Client: The target is a bacterial cyclophilin-like domain-containing protein: MIVTVNGHDLELELADNRSAQALVDLVGTEGLTLTMEDYGGFEKVGLLPQRLHADDEQITTGPGDVILYQGDKLAIYDGTNSWSFTRLGRITGVGEQELRQVLGPGDISATLRRSGTEG

The starting antibody Fv, numbered sequentially along each chain, is: VH: EVQLLESGGGVVQPGGSLRLSCAASGFTFSKYDMNWVRQAPGRGLEWVSAIIAIGGDTYYADSVKGRFTISRDNSKNTLYLQMNSLRAEDTAVYYCAKLEKGGFNDGGPNGLDYWGQGTLVTVSS VL: DIVMTQSPLSLPVTPGEPASISCRSSQSLLAEYGINWLDWYLQKPGQSPQLLIYLASNRASGVPDRFSGSGSGTDFTLKISRVEAEDVGVYYCMQTLEIPYTFGQGTRLEIK

Consultant: Every structure and binding effect here is a computed prediction, not a measurement.

Client: What's the verdict on HC Y to W at position 59 with HC G to D at position 103?

Consultant: Predicted to be highly detrimental. In the starting design, HC Y59 rests against target W83 and HC G103 skims target T80. The mutant has no reliable modelled placement, so its contacts can't explain the loss. The start remains the template.

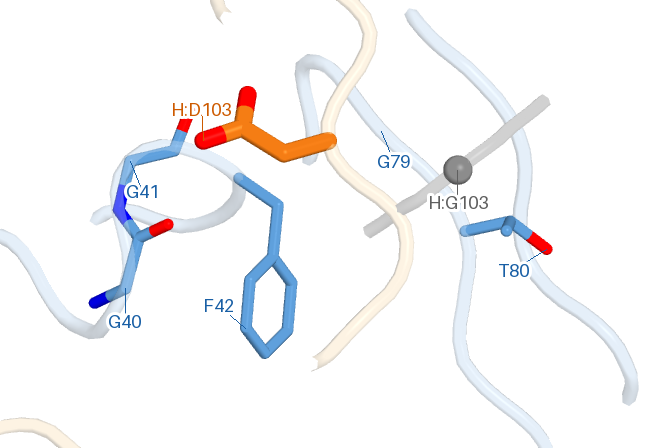
HC G to D at position 103, overlaid on the earlier pose near target G40, F42 and T80, with the old side chain gray, the new orange and target residues blue. The close-ups each come from a single predicted structure, whose polar contacts are dashed; the text counts only contacts that most of the models share.

Client: Is binding lost with HC K to R at position 101 and HC F to G at position 104?

Consultant: No, the prediction is a gain. HC R101 keeps lysine's contact with target F42 and hydrogen bond to N81. HC G104 trades the ring's contacts with target G62, P63 and E96 for a backbone hydrogen bond with D78, perhaps because glycine lets CDR-H3 settle closer. HC K31 also gains a salt bridge to target E37 and a backbone bond with G40. Both substitutions enter the template.

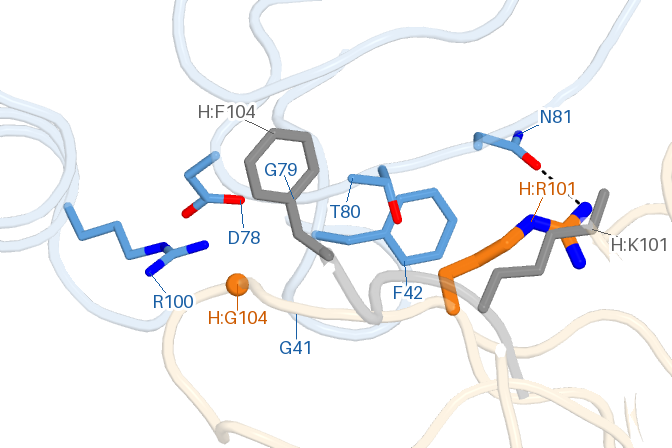
HC K to R at position 101 and F to G at position 104, near target F42, D78 and N81.

Client: Would HC I to V at position 54 with HC G to F at position 102 outcompete the template?

Consultant: Yes, the predictions suggest it would. HC V54, in CDR-H2, meets the same largely hydrophobic patch as isoleucine: target Y39, V45, Y69 and K73. HC F102 keeps the backbone pairing with target T80 and adds another hydrogen bond to it through its own backbone. Both carry forward, though neither can take sole credit.

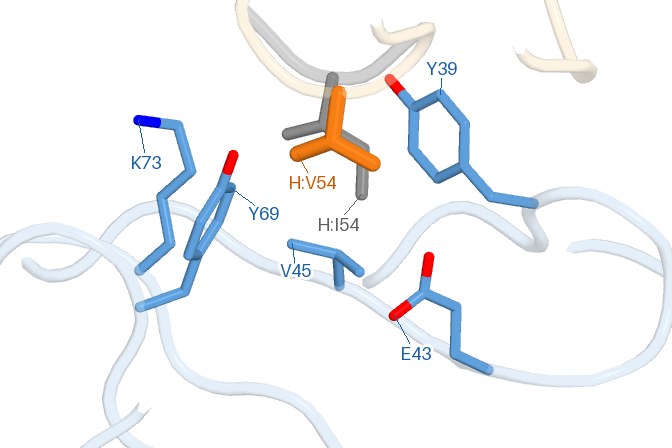
HC I to V at position 54, beside target Y39, V45, Y69 and K73.

Client: Do HC F to G at position 102 and LC T to N at position 96 make a weaker binder?

Consultant: No, predicted binding is about unchanged. HC G102 loses the hydrogen bonds to target T80, while LC position 96 only brushes target S82 with either residue. The phenylalanine may be dispensable, unless the asparagine compensates. The template stays.

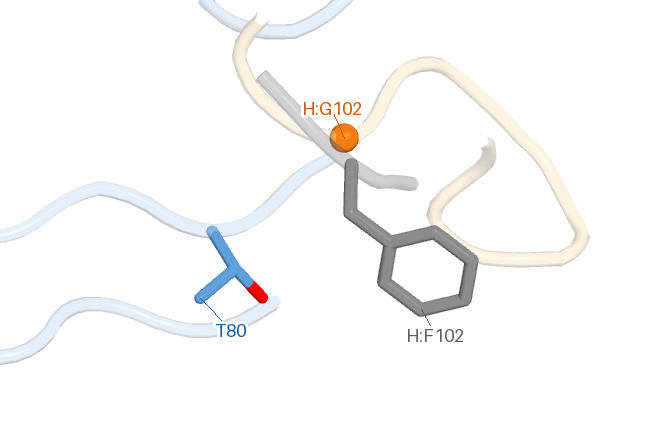
HC F to G at position 102, beside target T80.

Client: Your verdict on HC R to Y at position 101 plus HC F to I at position 102?

Consultant: Strongly detrimental, by prediction. HC Y101 still lies against target F42 and N81 but loses the hydrogen bond to N81. HC I102 retains only the backbone pairing with target T80. Since even glycine is tolerated at 102 in the previous mutant, I suspect the tyrosine more.

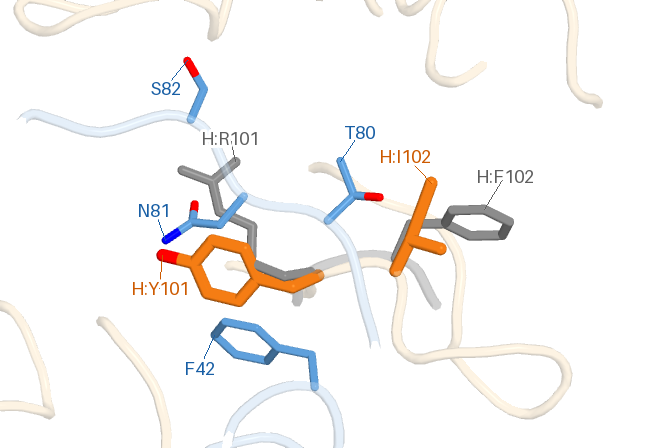
HC R to Y at position 101 and F to I at position 102, near target F42, T80 and N81.

Client: Do we lose binding with HC Y to G at position 32 and LC Y to I at position 33?

Consultant: Yes, predicted binding declines steeply, and the mutant can't be placed with confidence. In the template, HC Y32 covers target G40, while LC Y33 lies along target T60 to G62 and hydrogen-bonds to D65 and R90. Neither replacement offers a ring or hydroxyl, which may explain the drop.

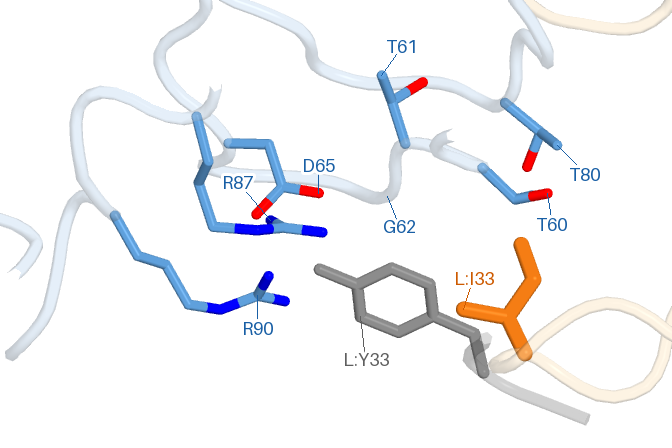
LC Y to I at position 33, near target T60, D65 and R90.

Client: Would a mutant with HC K to D at position 31 and HC V to L at position 54 beat the template?

Consultant: No, it's expected to lose badly. HC D31, in CDR-H1, gives up the salt bridge to target E37 and puts a negative charge near target D38. HC L54 keeps valine's partners, so repulsion from this acidic stretch seems the likelier cause.

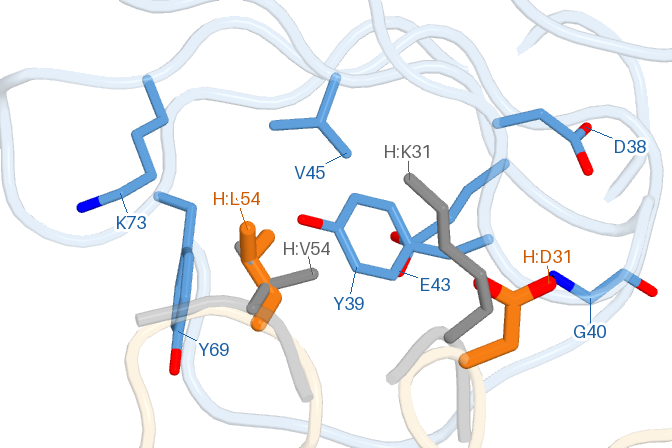
HC K to D at position 31 and V to L at position 54, near target D38, Y39 and V45.

Client: Is the antibody weaker with HC S to H at position 30 and LC Y to H at position 101?

Consultant: Yes, much weaker in the prediction. HC S30 grazes target Y39, and histidine grazes E37 too. LC H101 loses tyrosine's faint contact with target W83. Such small changes don't explain the result, especially as HC K31 gains a salt bridge to target D107.

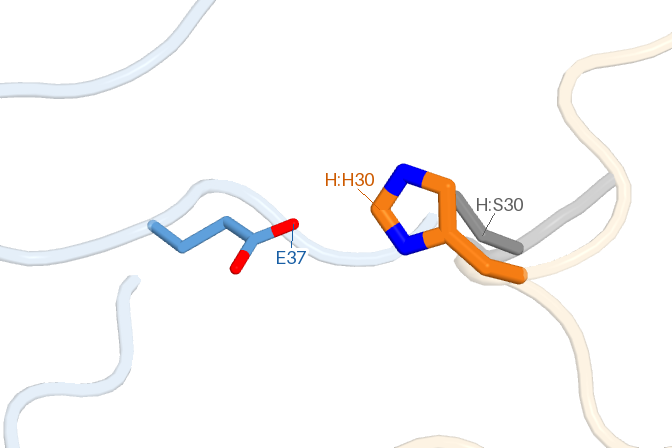
HC S to H at position 30, beside target E37.

Client: How do you judge HC G to R at position 103 with LC L to S at position 97?

Consultant: Detrimental, as computed. HC R103 keeps the backbone bond to target R100, adds a hydrogen bond to G40 and leans on G41 and F42. LC S97 preserves leucine's backbone bonds to target Q58 and S82. The extra contacts bring no net benefit; possibly CDR-H3 needs glycine's flexibility here.

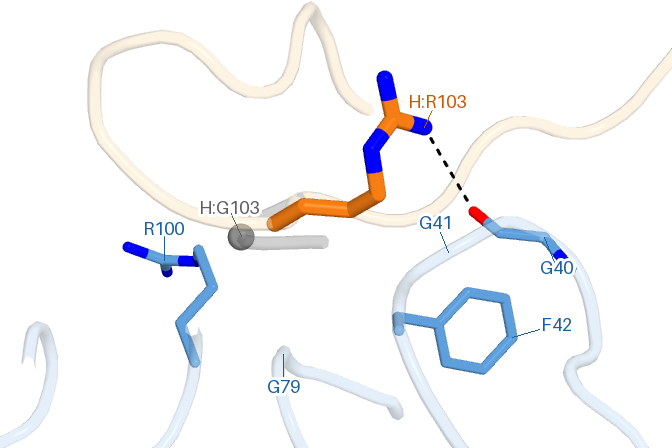
HC G to R at position 103, near target G40, F42 and R100.

Client: Is binding lost with LC W to S at position 37 and LC L to T at position 97?

Consultant: Yes, it's predicted to fall sharply. LC W37, in CDR-L1, hydrogen-bonds to target T60 and spans T60, T80, N81 and S82; serine only just reaches S82. LC T97 loses the backbone bond to target S82, and LC Y33 comes away from target T60. Removing the broad indole probably leaves a gap.

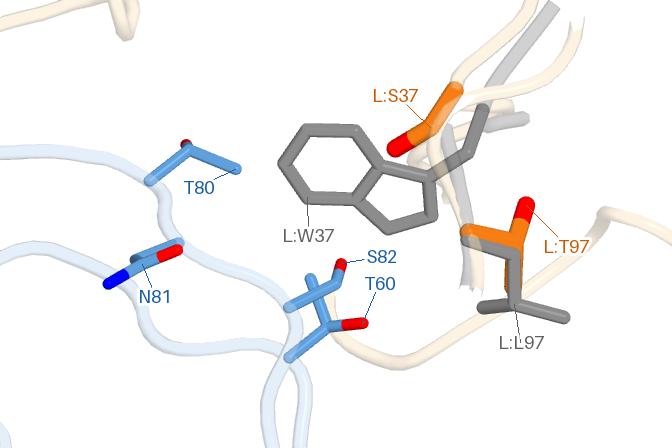
LC W to S at position 37 and L to T at position 97, near target T60, T80, N81 and S82.

Client: Would HC S to V at position 30 with HC Y to M at position 32 outcompete the template?

Consultant: No, it should trail far behind in predicted binding. HC V30, like serine, hardly meets target Y39. HC M32 loses most of tyrosine's contact with target G40, and HC K31 loses its backbone bond there. A flat ring may suit that exposed glycine backbone better than a flexible chain.

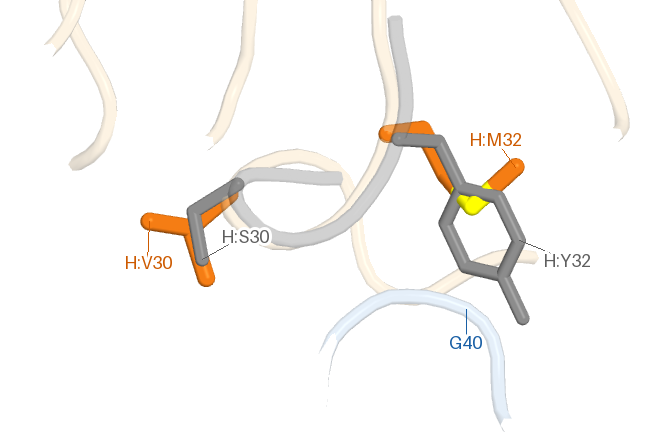
HC S to V at position 30 and Y to M at position 32, near target G40.

Client: Do HC D to H at position 113 and LC T to N at position 96 weaken binding?

Consultant: No, they're predicted to strengthen it. HC position 113, in CDR-H3, has no persistent target contact before or after, and LC N96 brushes target S82 just as threonine does. The contacts leave the gain unexplained, though an indirect effect on loop shape is possible. Both join the template.

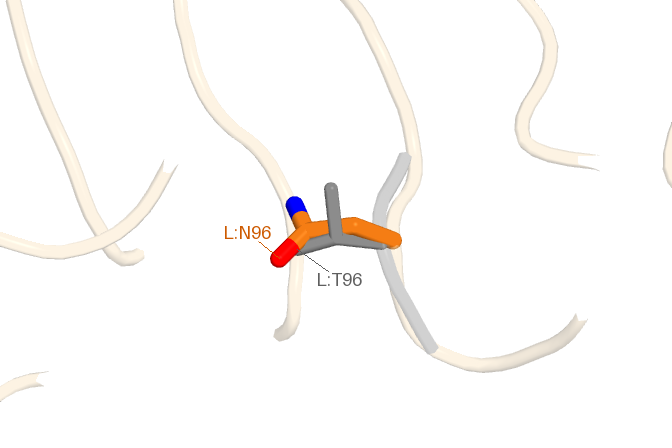
LC T to N at position 96, with no target residue close enough to show.

Client: And the verdict on HC G to I at position 103 with LC L to P at position 97?

Consultant: Very detrimental, going by the prediction. Where glycine sits lightly near target G41, D78 and G79, HC I103 presses on G41 and F42 and gains a backbone bond to R100. However, HC N105 loses its hydrogen bonds to target G41 and G104, suggesting the loop shifts. LC P97, lacking a backbone NH, loses the bond to target S82.

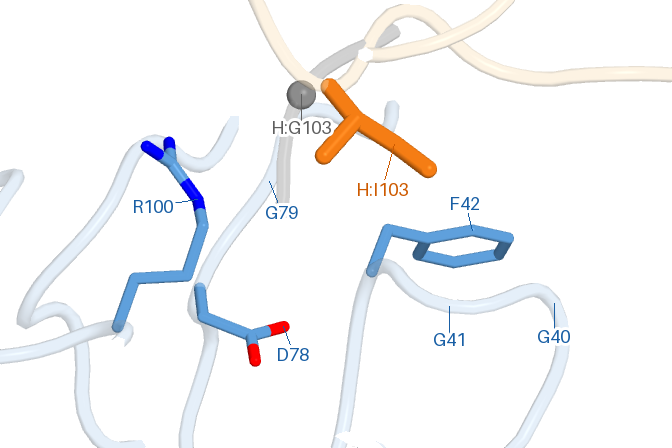
HC G to I at position 103, near target G41, F42 and R100.

Client: Does binding suffer with HC K to L at position 31 and LC W to R at position 37?

Consultant: Yes, a large decline is predicted, with no dependable modelled arrangement. Leucine can't reproduce HC K31's salt bridge to target E37, and arginine is probably a poor stand-in for LC W37's rings against target T60 and T80 to S82. Either could be responsible.

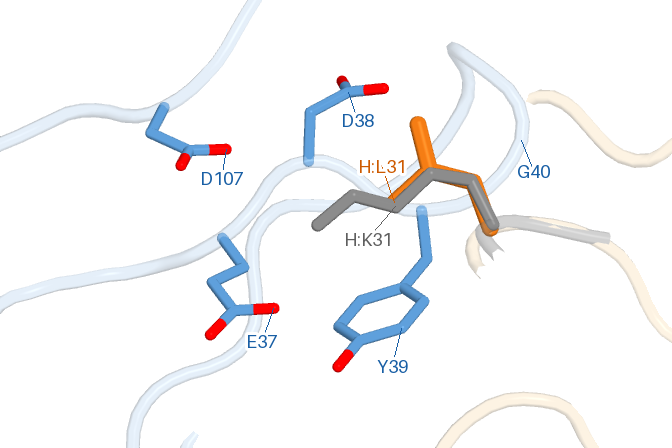
HC K to L at position 31, overlaid on the earlier pose near target E37, D38 and Y39.

Client: Would HC I to L at position 52 plus HC R to Y at position 101 win against the template?

Consultant: No, it's expected to lose by a wide margin. HC L52 still meets target W83, but HC Y101 again loses the hydrogen bond to target N81. HC F102 sheds a bond to target T80, and HC N105 loosens from target G104 and P105. New polar contacts from HC K31 and HC D57 apparently don't compensate. Both tyrosine mutants fare poorly, implicating that substitution without isolating it.

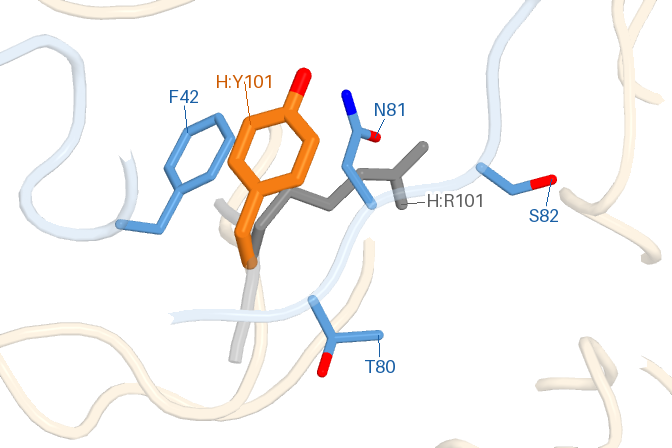
HC R to Y at position 101, near target F42, T80 and N81.

Client: Which design comes out best overall?

Consultant: The one carrying HC V54, R101, F102, G104 and H113 with LC N96. It's predicted to bind far better than the start, with a confidently modelled interface: VH: EVQLLESGGGVVQPGGSLRLSCAASGFTFSKYDMNWVRQAPGRGLEWVSAIIAVGGDTYYADSVKGRFTISRDNSKNTLYLQMNSLRAEDTAVYYCAKLERFGGNDGGPNGLHYWGQGTLVTVSS VL: DIVMTQSPLSLPVTPGEPASISCRSSQSLLAEYGINWLDWYLQKPGQSPQLLIYLASNRASGVPDRFSGSGSGTDFTLKISRVEAEDVGVYYCMQNLEIPYTFGQGTRLEIK

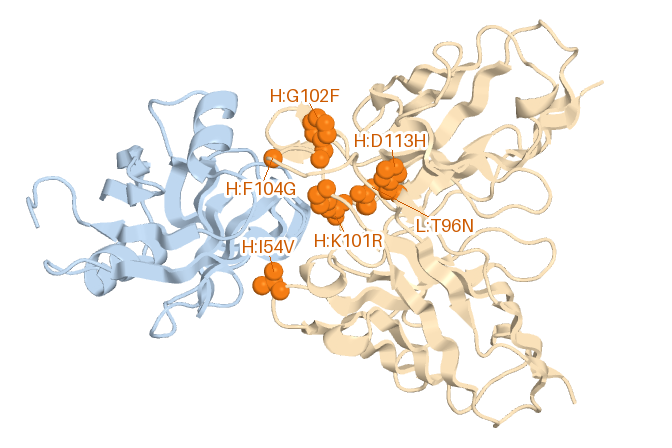
The final complex, with the target pale blue, the binder pale orange and side chains that differ from the start as orange spheres.

Client: So what does this target want from a binder?

Consultant: The predictions favor a positive charge at HC 31 facing target E37, a ring at HC 32 over target G40, and valine or a similar hydrophobe at HC 54 against target Y39, V45 and Y69. In CDR-H3, they favor arginine or lysine at HC 101, bonding to target N81, and glycines at HC 103 and 104, with the loop's backbone engaging target D78 and T80 and HC N105 reaching target G41 and R100.

They also favor keeping the aromatics LC Y33 and LC W37 around target T60, and the backbone bonds from LC L97 to target Q58 and S82. LC E32 pairs with target R87, and HC I52, HC Y59 and LC I99 surround target W83 in the model.

With the caveat that every substitution comes paired with another, the predictions argue against an acid at HC 31, tyrosine at HC 101, bulk at HC 103, proline at LC 97, and replacing the aromatics that bear on target G40 and T60.